Target, a CHAD domain-containing protein from Streptomyces (possibly just one domain of it): MRASQRDADTLTAFEPLRYGARHLLATAETKLAQLPQNTVQSRWVYQLGVLRDALDRLDELHERWLATQDALPTTARPGTADFDDPLAEHHAESWSYLDDWATHGKTLREINSAARKARSPLAPIPLPAPLRRTAARK

Starting design, a 64-residue minibinder: RRRSERSDEEIRRQARIVARIGRLVEEETGDRDLAIELVKSVMKPLEDLSDEEIEEALEDVRND

Computed backbone of the complex, before any changes:
Amino acid sequence: MRASQRDADTLTAFEPLRYGARHLLATAETKLAQLPQNTVQSRWVYQLGVLRDALDRLDELHERWLATQDALPTTARPGTADFDDPLAEHHAESWSYLDDWATHGKTLREINSAARKARSPLAPIPLPAPLRRTAARK
Amino acid sequence: RRRSERSDEEIRRQARIVARIGRLVEEETGDRDLAIELVKSVMKPLEDLSDEEIEEALEDVRND
């Protein structure tokens, strides 16, 4: 039955995506905490919070689906309305949170870019030793 | 009669959502194959996208 295979594939497909997004968020939070304060845009903390909230809702939605699945009667199988209707609702809500997350995900790219610049030799760092001629002589 | 165009548009929209996330993963890990696998893994139940269409979705969002 194709409906049951599609449902099983869809359930497992979201799990790697959720974990990948969580990894990206954790990495960006670490990078933000390590950036020089003068390179940080104040909106980034808030925007990471929005991304974190969306992932928390996705995780809660996943747990709610597992509980719903456990509560279904044994006659509710893929291809029946008792299974398919709650699954469709779960998918629609999952796509809504993924869309929200993807919409705001460019903040991660901005933080990554700032982190790369801060580690570059061209970043604003103390003058290289060859250019610091007077400090070497007291 | 033919309802696939409306379904095709939604499938492509969903592919772009996943591709945006996959591109972020690719940029962080340096692993393009992982990004492709994420898109394939999510979009496989829809079975309407070829490998070329998946690559197109990743390219369409490359600068987003």
């Amino acid at each position: 039955m194709r409906a049951s295979q599609r449902d099983a594939d869809t359930l497992t497909a979201f799990e790697p995506l959720r974990y990948g997004a969580r990894h990206l968020l954790a990495t960006a939070e670490t990078k933000l905490a390590q950036l020089p304060q003068n390179t940080v845009q104040s909106r980034w903390v808030y925007q990471l919070g929005v991304l974190r909230d969306a992932l928390d809702r996705l995780d809660e939605l996943h747990e709610r689906w597992l509980a719903t699945q456990d509560a279904l009667p044994t006659t509710a199988r893929p291809g029946t309305a008792d299974f398919d209707d709650p699954l469709a609702e779960h998918h629609a809500e999952s796509w809504s949170y993924l869309d929200d997350w993807a919409t705001h995900g460019k903040t991660l790219r901005e933080i990554n870019s700032a982190a790369r610049k801060a580690r570059s030799p061209l970043a604003p760092i103390p003058l290289p030793a060859p250019l610091r001629r007077t400090a070497a002589r007291k | 009669r033919r309802r696939s165009e409306r379904s095709d548009e939604e499938i492509r929209r969903q592919a772009r959502i996943v591709a945006r996330i996959g591109r972020l993963v690719e940029e962080e890990t340096g692993d393009r194959d992982l990004a492709i696998e994420l898109v394939k893994s999510v979009m496989k139940p829809l079975e309407d996208l070829s490998d070329e269409e998946i690559e197109e979705a990743l390219e369409d969002v490359r600068n987003d």

The site lies on the target's helices. Its nonpolar surface includes Ala13, Phe14, Pro16, Leu17, Leu24, Trp95, Leu98, Trp101 and Ala102, with charged residues such as Asp9, Lys31, Asp99 and Arg109 around it. The binder meets this surface with two helices.

All structures and binding outcomes here come from computation, and none has been measured. Each mutant is compared with the parent sequence, meaning the best design up to that point.

## Leu38→Thr

What is the predicted binding outcome of Leu38→Thr, in the binder's second helix?

Result: A reduction.

Leucine lies against the target's Pro16 and Leu17, whereas the shorter, more polar threonine reaches only Leu17. The binder shifts, bringing its Arg23 near the target's like-charged Arg109. Both the lost packing and this repulsion may contribute.

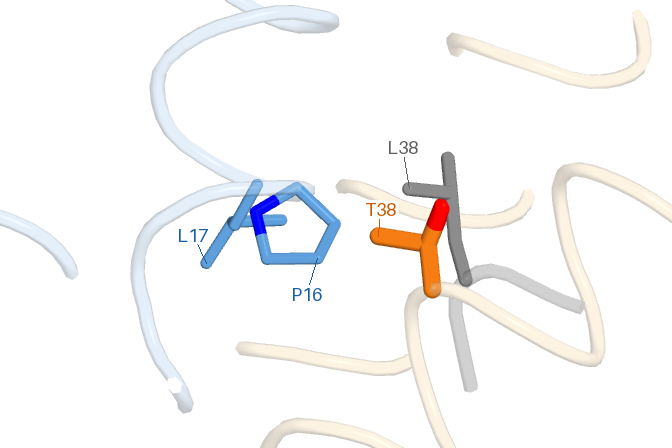
Leu38→Thr beside the target's Pro16 and Leu17, with the old side chain in gray, the new one in orange and target residues in blue. Only one of the repeated predictions is pictured each time, with dashes for its possible hydrogen bonds; the description keeps to bonds found in a majority of the models.

## Pro45→Asp

Which better describes the modelled Pro45→Asp mutant: a stronger binder than the parent sequence, or a weaker one?

Result: A much weaker one.

Pro45, in the second helix, rests against the target's Arg6 and Asp9. With aspartate there, the complex cannot be modelled with confidence. Losing proline's rigid ring may be the main cost, and a negative charge near the target's Asp9 could add to it.

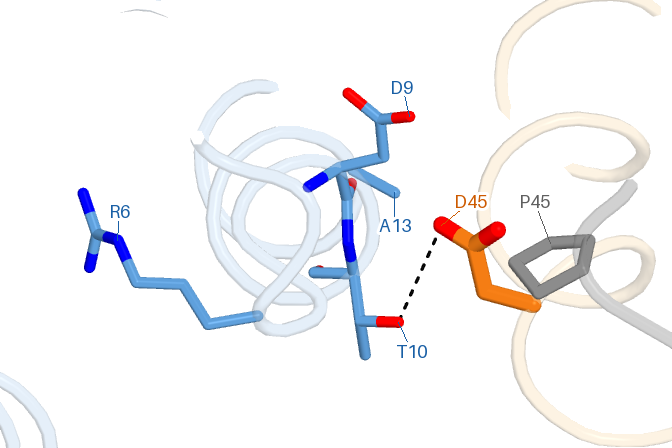
Pro45→Asp with the target's Arg6, Asp9, Thr10 and Ala13.

## Ile17→Tyr

Does Ile17→Tyr, in the first helix, undermine what the parent sequence is predicted to do well?

Result: Yes, it undermines it severely.

Isoleucine nestles among the target's Trp95, Leu98 and Asp99. The mutant has no reliable placement on the target, so its contacts are unknown. A space that suits a compact, branched side chain may be too tight for an aromatic ring.

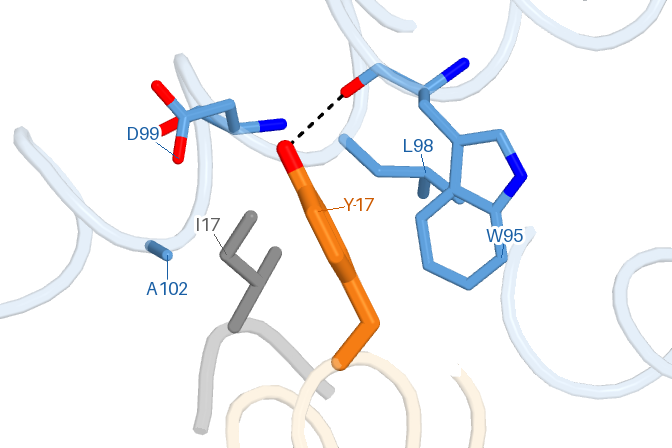
Ile17→Tyr with the target's Trp95, Leu98, Asp99 and Ala102.

## Pro45→Val

Is predicted binding worse or better with Pro45→Val?

Result: Far worse.

Valine is nonpolar and close to proline in size, yet the fit against the target's Arg6 and Asp9 gives way to an uncertain model. Charge alone therefore seems not to explain the aspartate result. Proline's ring, which also restrains the backbone, may be what counts.

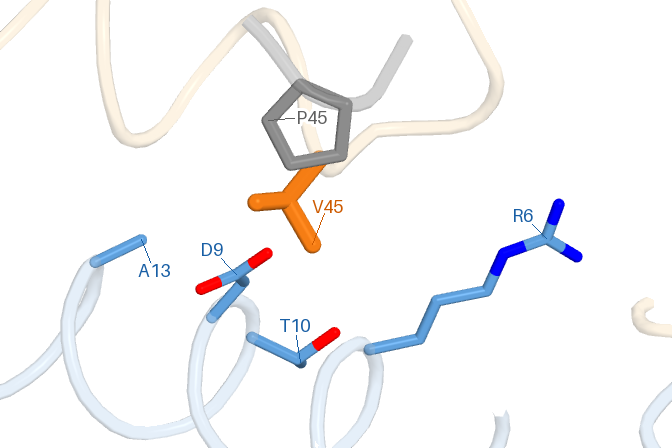
Pro45→Val with the target's Arg6, Asp9, Thr10 and Ala13.

## Leu24→Tyr

What does Leu24→Tyr, in the binder's first helix, do to predicted binding?

Result: It improves it.

Leucine touches the target's Trp101 and Gly105. Tyrosine keeps these contacts, extends to Ala102, Leu108 and Arg109, and hydrogen-bonds to the target's backbone at Ala102 and Lys106. Elsewhere, the binder's Met43 now meets the target's Trp95.

Glycine has no side chain, so the target's Gly105 probably leaves room for a flat ring and exposes backbone for a hydroxyl to reach. This mutant becomes the parent sequence.

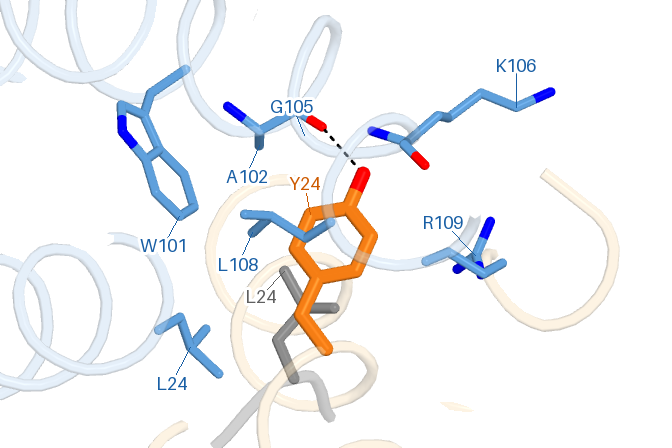
Leu24→Tyr with the target's Trp101, Ala102, Gly105, Lys106, Leu108 and Arg109.

## Val42→Met

Is the Val42→Met mutant expected to bind more strongly than the parent sequence, or more weakly?

Result: More weakly.

Valine, in the second helix, sits against the target's Leu17. The longer methionine reaches the target's Leu98 and Trp101 instead, and the binder moves. Despite some new contacts, its Val18 and Ile21 lose the target's Leu17, and its Tyr24 loses Trp101. The extra length seems to displace the neighbours.

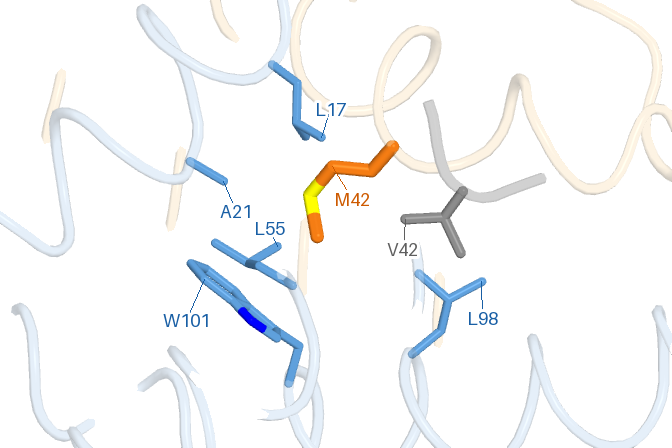
Val42→Met with the target's Leu17, Leu98 and Trp101, the old binder laid onto the new pose.

## Leu38→Met

Does Leu38→Met undercut the parent sequence's predicted hold on the target?

Result: Yes, badly.

Leucine covers the target's Pro16 and Leu17, but methionine yields no trustworthy binding arrangement. It is just as nonpolar, though unbranched and more flexible. Taken with threonine, this suggests that leucine's particular shape matters.

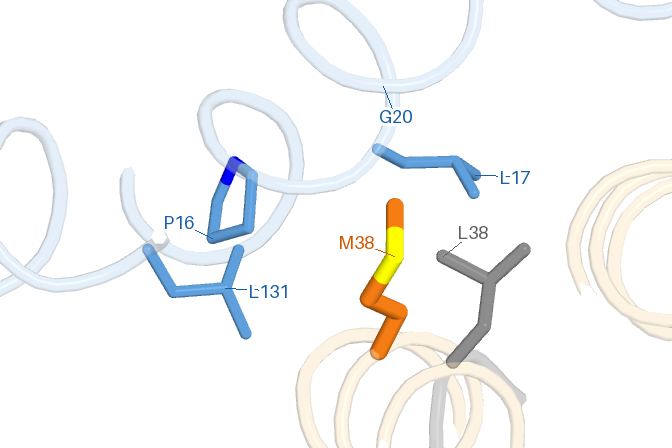
Leu38→Met with the target's Pro16, Leu17, Gly20 and Leu131.

## Ser41→Gly

Is modelled binding worse or better with Ser41→Gly?

Result: Worse.

Serine, in the second helix, only grazes the target's Ala13, Pro16 and Thr134, and glycine keeps just a faint touch on Ala13. Such light contacts explain little. Glycine's flexibility may loosen a helix that carries important interface residues.

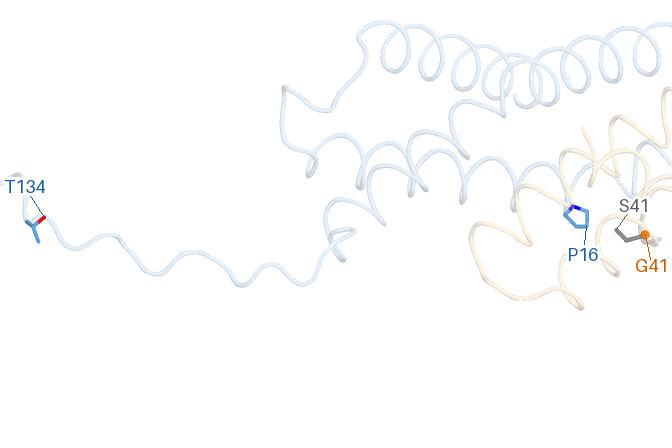
Ser41→Gly with the target's Pro16 and Thr134.

## Pro45→Gly

What binding outcome is predicted for Pro45→Gly?

Result: A large reduction.

In the current parent sequence, proline leans on the target's Asp9. Glycine removes both the ring's surface and its backbone restraint, and the model no longer settles convincingly on the target. Simply making room here does not appear to help.

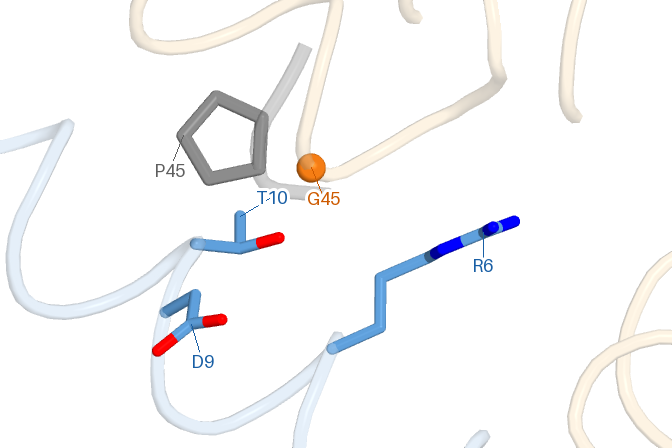
Pro45→Gly with the target's Arg6, Asp9 and Thr10.

## Glu28→Gln

Which better describes the Glu28→Gln mutant in the prediction: a stronger binder than the parent sequence, or a weaker one?

Result: A far weaker one.

The first helix's Glu28 lies along the target's Leu24 and Thr27 and forms a salt bridge with its Lys31. Glutamine has nearly the same shape but no charge, and leaves the binder's position in doubt. That points to the charge pair as an important anchor.

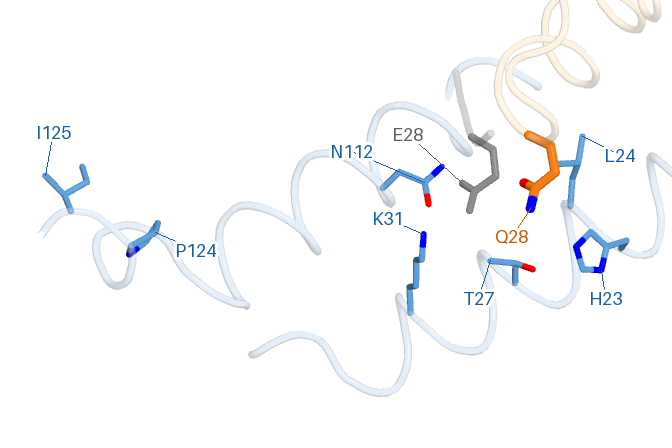
Glu28→Gln with the target's Leu24, Thr27, Lys31 and nearby residues.

## Gln14→Arg

Does Gln14→Arg, in the first helix, undermine the parent sequence's predicted binding?

Result: No, it builds on it.

Both side chains lie against the target's Trp95, so the contacts alone do not explain the gain. Arginine's long chain and flat, positive tip often pair well with an aromatic ring, and such a cation–π interaction is plausible here. The parent sequence now carries both Tyr24 and Arg14.

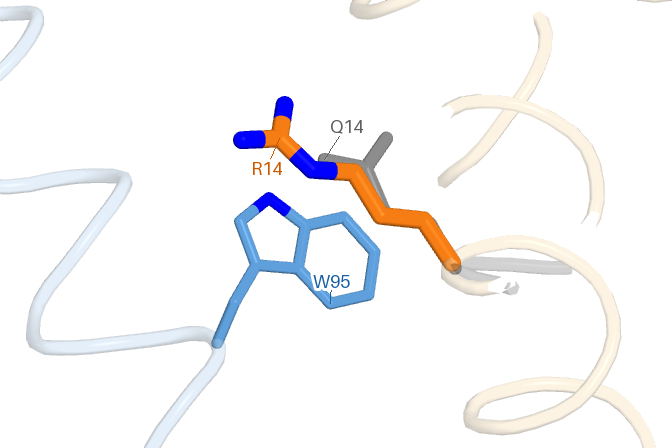
Gln14→Arg with the target's Trp95.

## Leu46→Asp

Is binding expected to be worse or better with Leu46→Asp?

Result: Much worse.

This second-helix leucine fits among the target's Thr10, Ala13, Phe14 and Trp95, while aspartate merely brushes Trp95. The binder shifts, and although its first helix gains some contacts, its Glu28 loses the salt bridge to the target's Lys31. A short, charged group is probably a poor filler for this largely nonpolar patch.

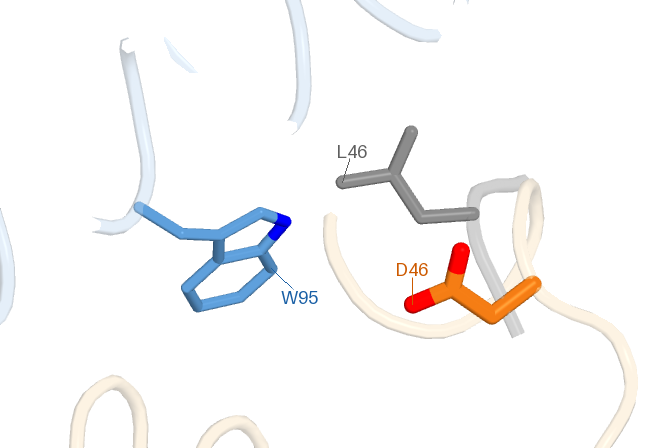
Leu46→Asp with the target's Trp95, the old binder laid onto the new pose.

## Ser41→Pro

What is the computed binding outcome of Ser41→Pro?

Result: A steep reduction.

Serine's light touch on the target's Ala13 and Pro16 shrinks to Ala13 alone. The binder moves, and while its Val42 gains the target's Ala13, its Ile21 and Leu38 lose Leu17 and its Tyr24 loses Arg109. Proline cannot donate a backbone hydrogen bond, so, as with glycine, a disturbed helix is a likely cause.

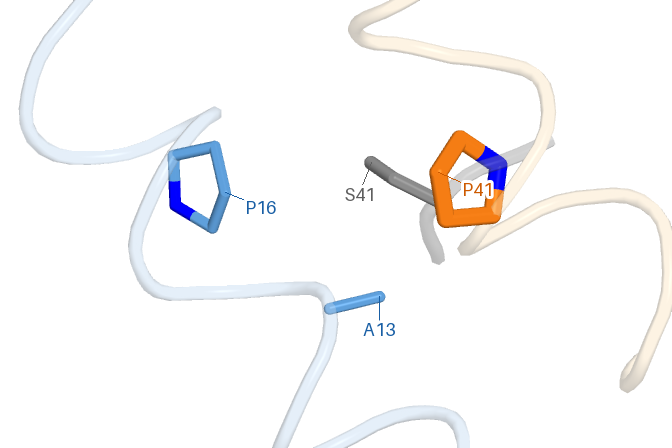
Ser41→Pro with the target's Ala13 and Pro16.

## Pro45→Ser

Is the Pro45→Ser mutant predicted to be a stronger binder than the parent sequence, or a weaker one?

Result: A much weaker one.

Proline now contacts the target's Asp9 and Ala13, and serine keeps only Ala13. Farther away, the binder's Ile21 gains the target's Leu98, but its Val18, Tyr24 and Val25 lose the target's Leu17, Trp101 and Leu24, respectively. These distant changes suggest that proline helps seat the whole binder, which would also fit the aspartate, valine and glycine results.

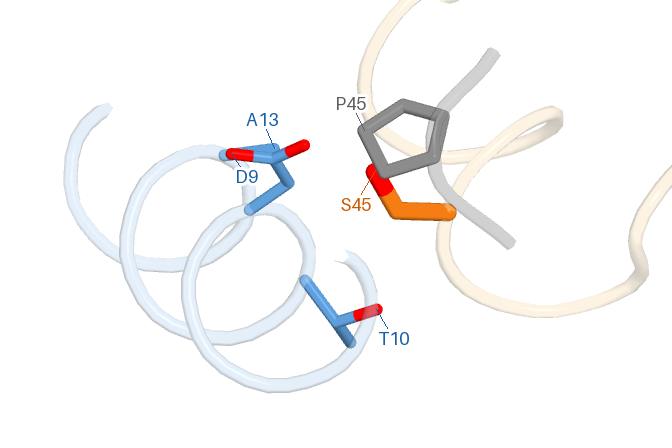
Pro45→Ser with the target's Asp9, Thr10 and Ala13.

## Met43→Phe

Does Met43→Phe, in the second helix, undermine what the parent sequence achieves in the model?

Result: Yes, it sharply undermines predicted binding.

Methionine touches the target's Trp95, and phenylalanine adds Leu98. Other contacts appear too, but the binder's Ile21 and Tyr24 both lose the target's Ala102, and its Pro45 loses Asp9. The rigid ring may gain local contact at the expense of the wider fit.

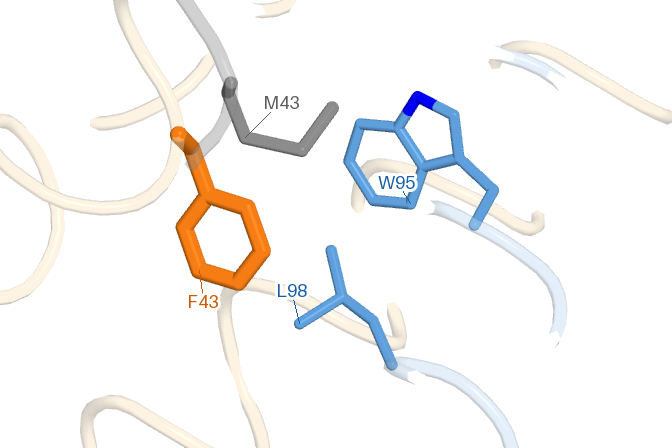
Met43→Phe with the target's Trp95 and Leu98, the old binder laid onto the new pose.

## Ile21→Glu

Is computed binding worse or better with Ile21→Glu?

Result: Far worse.

Ile21, in the first helix, sits at the heart of the interface among the target's Leu17, Trp101 and Ala102. With glutamate, no dependable complex emerges. Burying a charge among these nonpolar residues would strip away its water without supplying a partner.

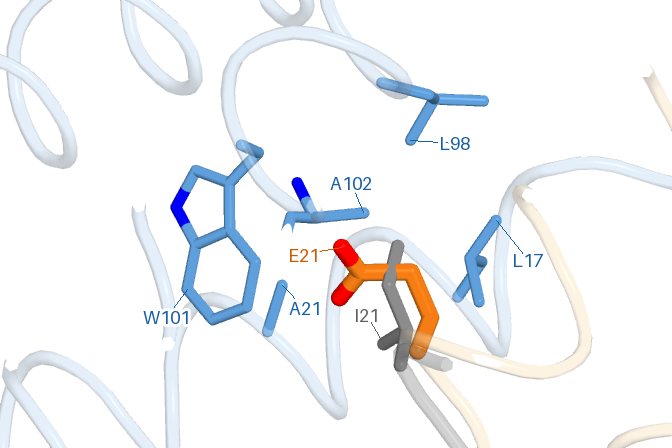
Leu17, Leu98, Trp101 and Ala102 of the target around Ile21→Glu, the mutant laid onto the earlier design's pose.

## Leu38→Glu

What is the expected binding outcome of Leu38→Glu?

Result: A large reduction.

Where leucine covers the target's Pro16 and Leu17, glutamate only skims Leu17. The binder shifts, losing its salt bridge to the target's Lys31 and contacts with Asp9 and Ala13, though gaining one with Leu98. Together with threonine and methionine, this suggests that the spot needs both nonpolar character and the shape of leucine.

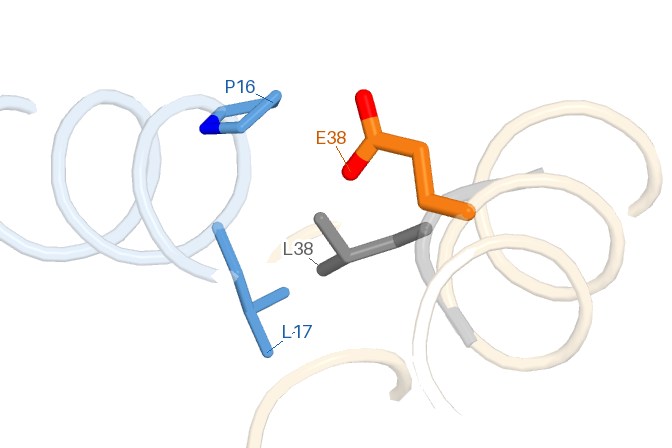
Leu38→Glu with the target's Pro16 and Leu17.

## What this target wants

The best design carries Leu24→Tyr and Gln14→Arg. It is predicted to bind far better than the starting design, and its interface is modelled with confidence.

Final sequence: RRRSERSDEEIRRRARIVARIGRYVEEETGDRDLAIELVKSVMKPLEDLSDEEIEEALEDVRND

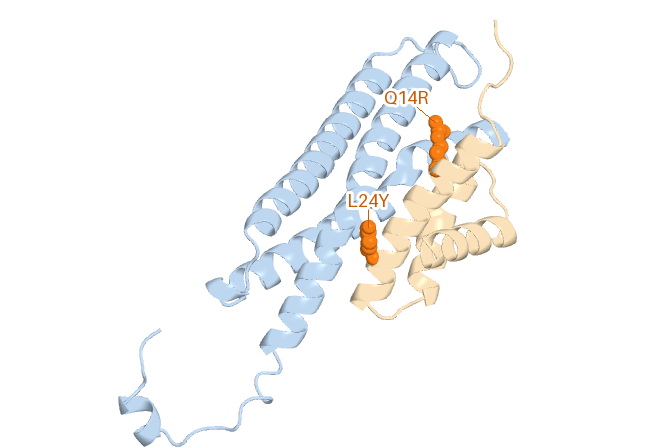
The whole final complex, with the target in pale blue, the binder in pale orange and the side chains that differ from the start as orange spheres.

The predictions favor a closely fitted nonpolar core. The binder's Ile17, Ile21, Leu38, Val42, Met43 and Leu46 cover the target's surface around Phe14, Pro16, Leu17, Trp95, Leu98 and Trp101. Extra bulk fares well at binder position 24, where tyrosine can lie over the target's Gly105 and hydrogen-bond to its backbone.

Around that core, the models favor arginine at binder position 14, against the target's Trp95, and a negative charge at position 28, paired with its Lys31. The binder's Arg13 and Glu27 also form salt bridges with the target's Asp99 and Arg109, though neither is tested by mutation. In the second helix, proline at 45 and serine at 41 outperform every replacement tried.

The predictions argue against negative charges at binder positions 21, 38 and 46, aromatic rings at 17 and 43, methionine at 38 or 42, threonine at 38, and glycine or proline at 41. They favor new contacts that leave the rest of the binder seated as it was.